The starting design is a nanobody (VHH) modelled against the delta subunit of ATP synthase from Gammaproteobacteria. All structures and binding changes described here are computational predictions, not experimental observations.

Target: MAENVTLARPYAKAAFDYAKQAGLVDSWLKQLTISAALANKEEIASTFSSPEKDNAQLVAMLAGEVADEGYKNFIQLLADNDRLALLPDVVNVYKYISEQDAKALSADVFTAEELNQEQLDKIAASLAKRTGKTVNLSQHIDKSLLGGARIVAGDLVIDGSLKAKLNKLKTELLN

Starting nanobody: EVQLVESGGGLVQAGGSLRLSCVASGIAVKDESMAWYRQPPGNERDWVATIIEPATLYADSVKGRFTVSRDNAKNTLYLQMNSLEPEDTATYYCWDEDTDIWGQGTLVTVSS

Structure prediction before any mutation:
Amino acid sequence: MAENVTLARPYAKAAFDYAKQAGLVDSWLKQLTISAALANKEEIASTFSSPEKDNAQLVAMLAGEVADEGYKNFIQLLADNDRLALLPDVVNVYKYISEQDAKALSADVFTAEELNQEQLDKIAASLAKRTGKTVNLSQHIDKSLLGGARIVAGDLVIDGSLKAKLNKLKTELLN
Amino acid sequence: EVQLVESGGGLVQAGGSLRLSCVASGIAVKDESMAWYRQPPGNERDWVATIIEPATLYADSVKGRFTVSRDNAKNTLYLQMNSLEPEDTATYYCWDEDTDIWGQGTLVTVSS
Repeated sequence: MAENVTLARPYAKAAFDYAKQAGLVDSWLKQLTISAALANKEEIASTFSSPEKDNAQLVAMLAGEVADEGYKNFIQLLADNDRLALLPDVVNVYKYISEQDAKALSADVFTAEELNQEQLDKIAASLAKRTGKTVNLSQHIDKSLLGGARIVAGDLVIDGSLKAKLNKLKTELLN
Repeated sequence: EVQLVESGGGLVQAGGSLRLSCVASGIAVKDESMAWYRQPPGNERDWVATIIEPATLYADSVKGRFTVSRDNAKNTLYLQMNSLEPEDTATYYCWDEDTDIWGQGTLVTVSS
């Protein structure tokens, strides 16, 4: 583990946080990969420590012409802190964070009454066992469920609500 | 022992302002990459803003309304929240990147 990886970690985390809330995680990975490859070229890398470097020119080259405004601002941030040389380590850490985030499952739990922590922990453990992912739960109160729980995690829906059970029974009786 | 202690939360009406404080011990805020996150009731924790000197980054939902600052003499990170909306209701957490330490949070409730 190089000291440059440690220095790159706060920048990689900040990049990931921004890209995630903007819905651009994969786009930024591609842009960072290109920017890091450019930063590795000897003729460019040799300029990073020069007091005569032109940061505006470096940012324009490294961010590219089609970069979103947030990405351009991120490259500018690195330039302003004399951290452009960290780009190869930033992309590697960004990719790691992105991969760990994809192993996480965000689940919304809807119940008629608030669940205690023990109940939430049991739901999280069951989902983790079923999916093989680390589970982050968000609880929502929906009185229309009447009882039980409805769980939504991406395209997975588990509806154990009393409302759903009553609707199923109603359908069976009408035939 | 590294600790972060948030304060300044409370009940405020929509359009109002609050300033949150995060007092640090065991680290010096001047040297740290730090962030604010918030967790709305019943929802996942969301990123709000990050400070990496001299820059501050903001989530699009708070940009222009929230400002991060710090007072190095008081070892304190601030979040100034203006033009508050009911959607800003959440428990706000301060986080330090290097240590991965979180504060206990401070509740902000914005009423219509």

Residues are numbered sequentially along each chain, not by an antibody scheme. The nanobody lies against a largely helical face of the target. In its framework, Tyr37 hydrogen-bonds to target Asp17, Trp47 rests against Asp17, Tyr18 and Gln21, and Gly42 and Glu44 hydrogen-bond to the target near its strands. In CDR2, Ile52 meets target Tyr11, Ala55 and Leu57 meet Leu77, and Ala59 meets Gln21. In CDR3, Trp95 lies against target Lys13, and Glu97 against Arg9 and Pro10.

Each variant mutates the running best, initially this nanobody, and is compared with it.

What does T50G/A55K, in CDR2, do to binding?

Prediction: The variant is predicted to bind far worse and has no reliable pose. Binder Thr50 grazes target Ala14 and Asp17, while Ala55 sits against Leu77. Glycine may loosen the local backbone, and a long, charged lysine may suit the leucine poorly.

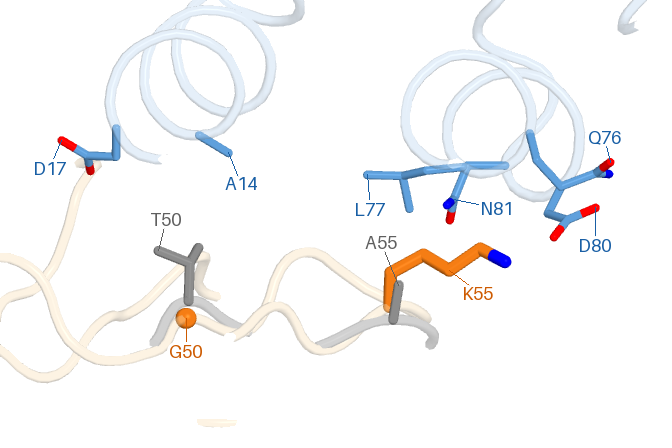
A55K/T50G overlaid on the earlier pose near target Ala14, Asp17 and Leu77, with old side chains gray, new ones orange and target residues blue. Dashes in these pictures mark polar contacts in a single prediction; the description keeps to bonds found in a majority of the models.

How does K30S/E97I, spanning CDR1 and CDR3, fare?

Prediction: It is computed to be strongly unfavorable, with no settled placement. Binder Lys30 has no steady target contact, but Glu97 lies against target Arg9 and Pro10. Losing an acid near arginine could matter, though the pair does not isolate that effect.

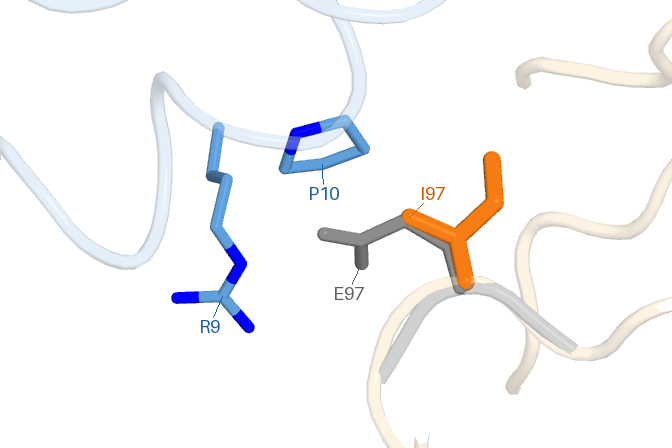
E97I overlaid on the earlier pose beside target Arg9 and Pro10.

What follows from S33V/Y58W, in CDR1 and CDR2?

Prediction: Binding becomes much less likely, by the model. Binder Ser33 only brushes target Pro10, as Tyr58 does Tyr18. Both replacements are bulkier and may not fit, since the variant cannot be placed reliably.

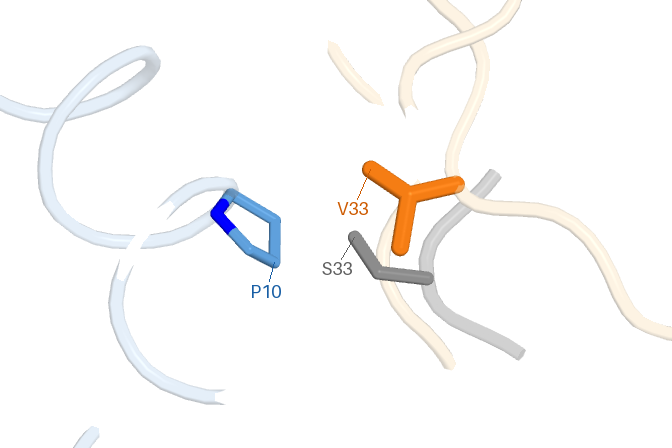
S33V beside target Pro10.

What is the effect of I52Q/D98V, in CDR2 and CDR3?

Prediction: The pair is predicted to be highly deleterious, leaving the pose uncertain. Binder Ile52 offers a nonpolar surface to target Tyr11, which a polar amide may replace poorly. Asp98 has no steady contact to lose.

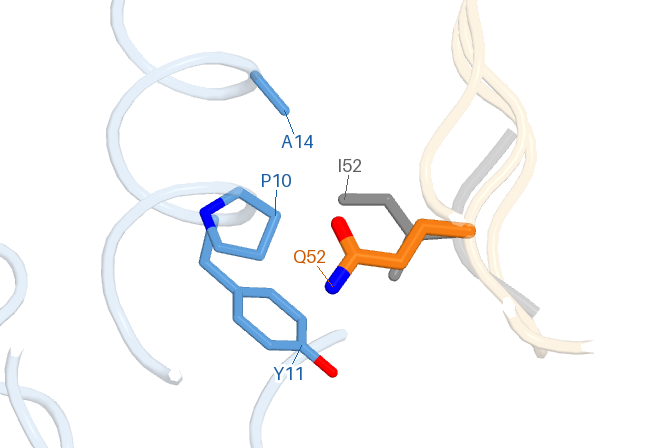
I52Q overlaid on the earlier pose near target Pro10, Tyr11 and Ala14.

How does E53Y/W95I, in the same two loops, compare?

Prediction: Much worse binding is predicted, and no dependable pose emerges. Binder Glu53 merely skims target Asn81, whereas Trp95 lies against Lys13. A broad indole can cover lysine's hydrocarbon stem in a way that isoleucine probably cannot.

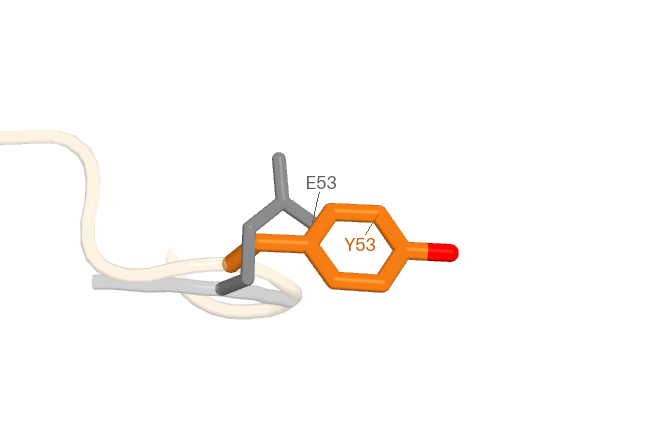
E53Y overlaid on the earlier pose, with no target residue close enough to draw.

What happens with A55G/E97I, in CDR2 and CDR3?

Prediction: The variant is predicted to be about neutral and is not kept. Binder Gly55 only grazes target Leu77, and Ile97 keeps Pro10 but no longer rests against Arg9. Meanwhile, binder Thr50 and Leu57 settle against target Ala14, and Pro54 against Asp80. These gains may offset the losses.

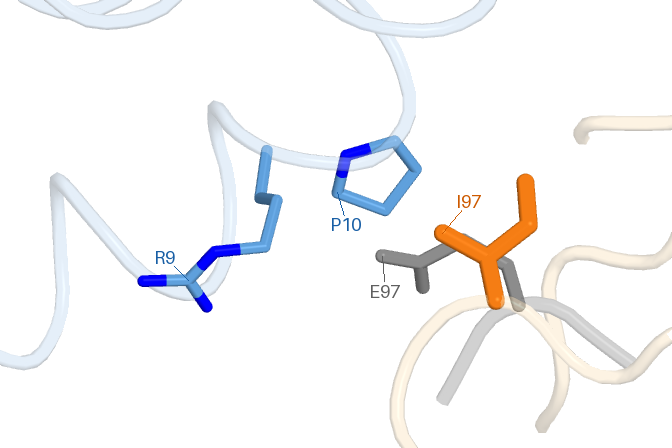
E97I beside target Arg9 and Pro10.

How does the nanobody respond to S33L/D98Y, in CDR1 and CDR3?

Prediction: It is predicted to bind far worse, without a trustworthy pose. Binder Ser33, at the edge of target Pro10, again gives way to a larger nonpolar residue, which suggests limited room. The new ring at noncontacting position 98 could also contribute.

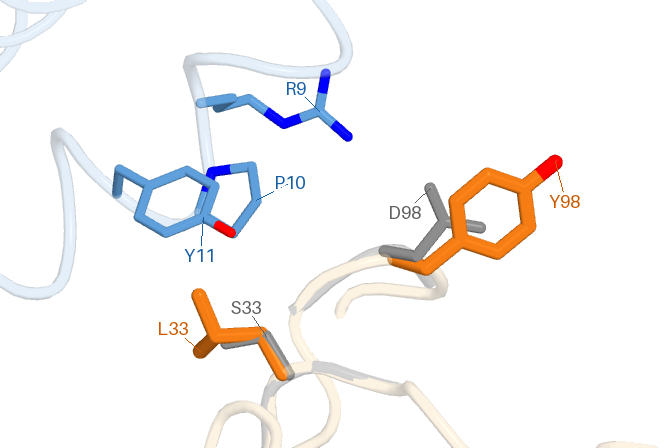
S33L/D98Y overlaid on the earlier pose near target Arg9, Pro10 and Tyr11.

What about the CDR2 neighbors Y58F/A59L?

Prediction: This pair is computed to be very unfavorable and has no clear pose. Binder Tyr58, lightly touching target Tyr18, loses only a hydroxyl. Ala59 already sits against target Gln21, so crowding by leucine is a plausible cause.

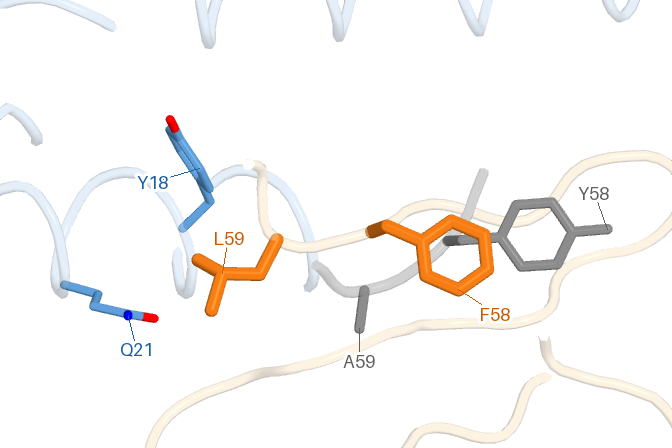
A59L/Y58F beside target Tyr18 and Gln21.

What does E32R/D98E, in CDR1 and CDR3, do?

Prediction: The variant is predicted to bind better and becomes the running best. Neither binder position has a steady target contact before or after, so contacts do not explain the gain. The charge reversal or the longer acid might act through electrostatics or loop shape.

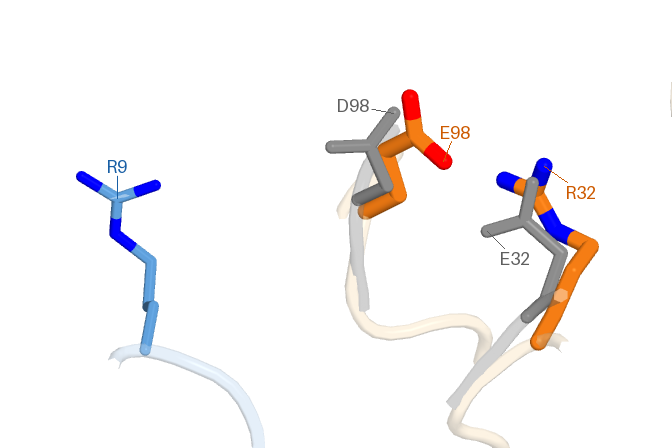
D98E/E32R near target Arg9.

With E32R/D98E carried forward, how does A55G/E97I fare?

Prediction: Here it is computed to be strongly unfavorable. Binder position 55 still grazes target Leu77, and position 97 still meets Pro10. Binder Leu57 gains contact with target Ala14, but Tyr37 loses its packing against Asp17. That loss may contribute, and the earlier neutral result shows that a pair's predicted effect can depend on its background.

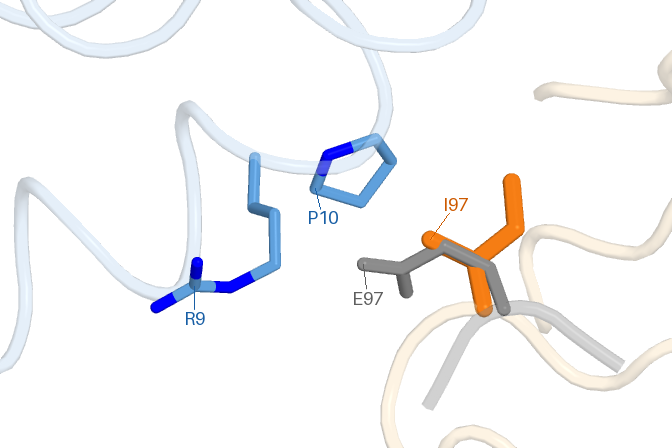
E97I next to target Arg9 and Pro10.

What comes of V29I/E97I, in CDR1 and CDR3?

Prediction: By the model, this variant is far less likely to bind, and its placement is uncertain. Binder Val29 has no steady target contact, while Glu97 meets Pro10. Suspicion falls on the recurring E97I, although V29I could disturb its own loop.

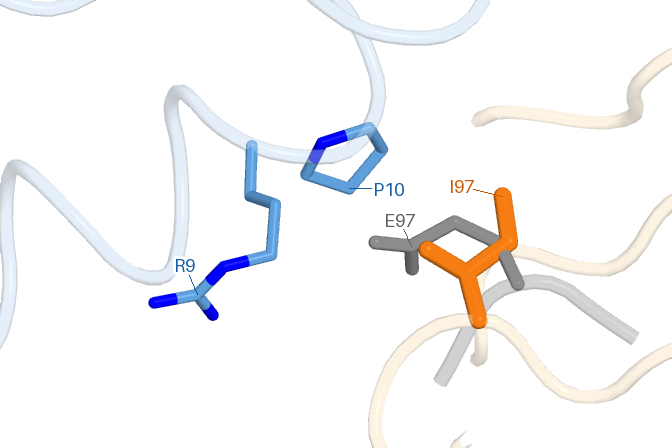
E97I near target Arg9 and Pro10.

What does T50V/P54I do within CDR2?

Prediction: It is predicted to be severely deleterious, with no reliable pose. Binder Thr50 brushes target Ala14 and Asp17, and Pro54 brushes Asn81. Valine keeps threonine's shape but lacks its hydroxyl, while replacing proline frees the backbone. Either might unsettle the loop.

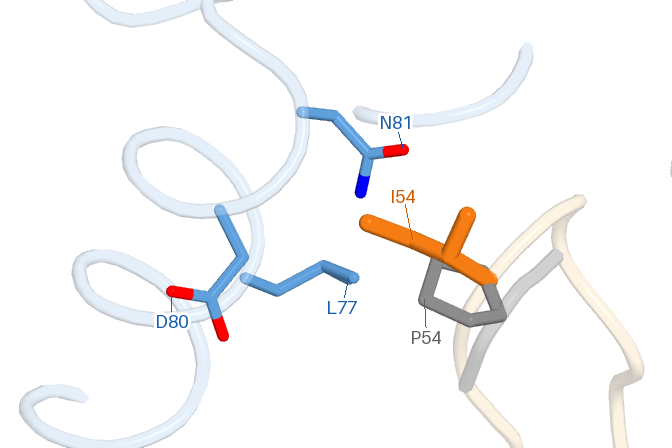
P54I overlaid on the earlier pose near target Leu77, Asp80 and Asn81.

How does I52M/E97V, in CDR2 and CDR3, turn out?

Prediction: Far worse binding is predicted, and the pose is unresolved. In the running best, binder Ile52 lies against target Pro10 and Tyr11, and Glu97 also meets Pro10. Methionine is nonpolar but flexible and unbranched, so shape may matter at 52, though the lost acid at 97 confounds the comparison.

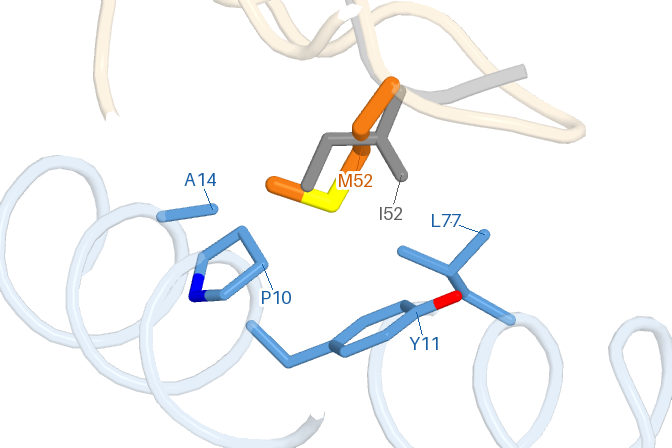
I52M overlaid on the earlier pose near target Pro10, Tyr11, Ala14 and Leu77.

What is the result of T50D/Y58R, in CDR2?

Prediction: The pair is computed to be highly unfavorable and yields no dependable pose. Aspartate at binder position 50 would sit near target Asp17, possibly repelling it. Arginine at 58 also replaces the aromatic ring that skims target Tyr18.

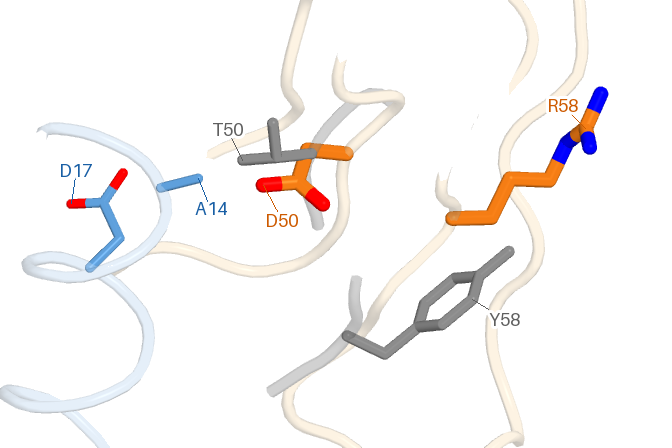
Y58R/T50D overlaid on the earlier pose near target Ala14 and Asp17.

Where does R32Q/E97I, in CDR1 and CDR3, lead?

Prediction: The variant is predicted to bind much worse, with no settled placement. Binder Arg32 has no steady target contact, and Glu97 touches Pro10. Both lose their charge, so the result cannot establish the value of Arg32 alone.

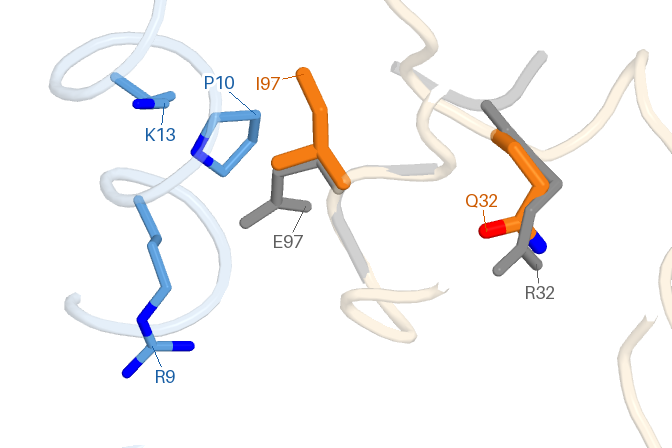
E97I/R32Q overlaid on the earlier pose near target Arg9, Pro10 and Lys13.

What does A55I/E97W, in CDR2 and CDR3, bring?

Prediction: Binding is much less likely, by the model, and the pose is unreliable. Binder Ala55 grazes target Leu77, and Glu97 meets Pro10. Larger hydrophobic side chains could in principle cover more of both, but here they may crowd the interface.

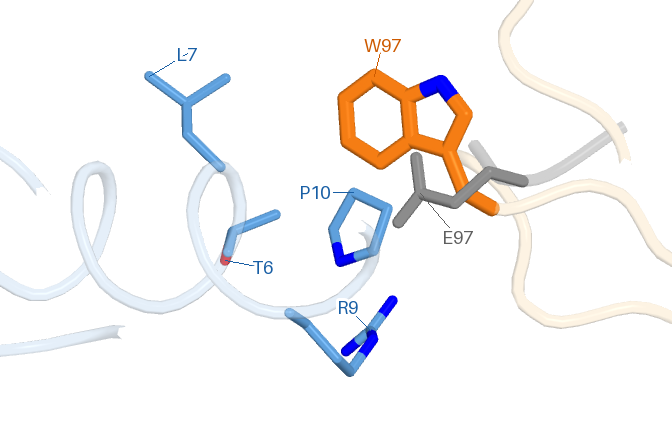
E97W near target Thr6, Leu7, Arg9 and Pro10.

How does A55G/Y58F, in CDR2, compare?

Prediction: It is predicted to be beneficial and becomes the running best. Binder Gly55 brushes target Leu77 and Asn81, and Phe58 keeps the light touch on Tyr18. Binder Thr50 and Leu57 close onto target Ala14, and Pro54 onto Asn81, although Glu44 loses its hydrogen bond to Ser106. Leu57 reaches Ala14 in every variant carrying A55G, suggesting that glycine lets the loop settle closer. Neither mutation is tested alone, however.

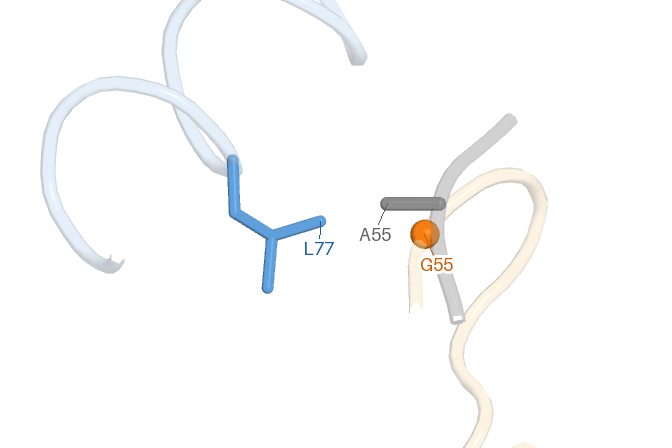
A55G beside target Leu77.

The best design overall carries E32R/A55G/Y58F/D98E. It is predicted to bind far better than the start, and its interface is modelled with confidence.

Final nanobody: EVQLVESGGGLVQAGGSLRLSCVASGIAVKDRSMAWYRQPPGNERDWVATIIEPGTLFADSVKGRFTVSRDNAKNTLYLQMNSLEPEDTATYYCWDEETDIWGQGTLVTVSS

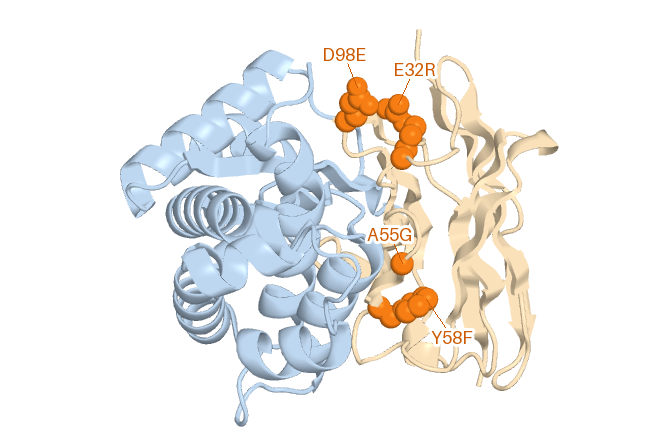
The final complex, with the target pale blue, the binder pale orange and side chains that differ from the start shown as orange spheres.

The predictions favor a binder that covers the target's helical face with aromatic side chains and a compact CDR2. Binder Tyr37 hydrogen-bonds to target Asp17, Trp47 spans Asp17, Tyr18 and Gln21, and Trp95 covers Lys13. Polar framework residues complete the modelled interface: Asp60 hydrogen-bonds to target Tyr18 and Gln21, Gln39 does so to His140, and Glu44 rests against Ser106. These framework positions are never varied, so their importance is inferred from the structure.

Elsewhere, the favored binder has branched hydrophobic residues at Ile52, against target Pro10 and Tyr11, and at Leu57, against Ala14 and Leu77. It keeps modest side chains at Ser33, Thr50, Pro54 and Ala59, facing target Pro10, Ala14, Asn81 and Gln21 respectively, and an acid at 97 beside Pro10. Gly55 with Phe58, and Arg32 with Glu98, are favored as pairs.

Since every mutation comes with a partner, the cautions are tentative. The predictions argue against added bulk at binder positions 33, 55 and 59, against replacing Thr50, Ile52 or Trp95, and against hydrophobic substitutes for Glu97, which are at best part of a neutral variant.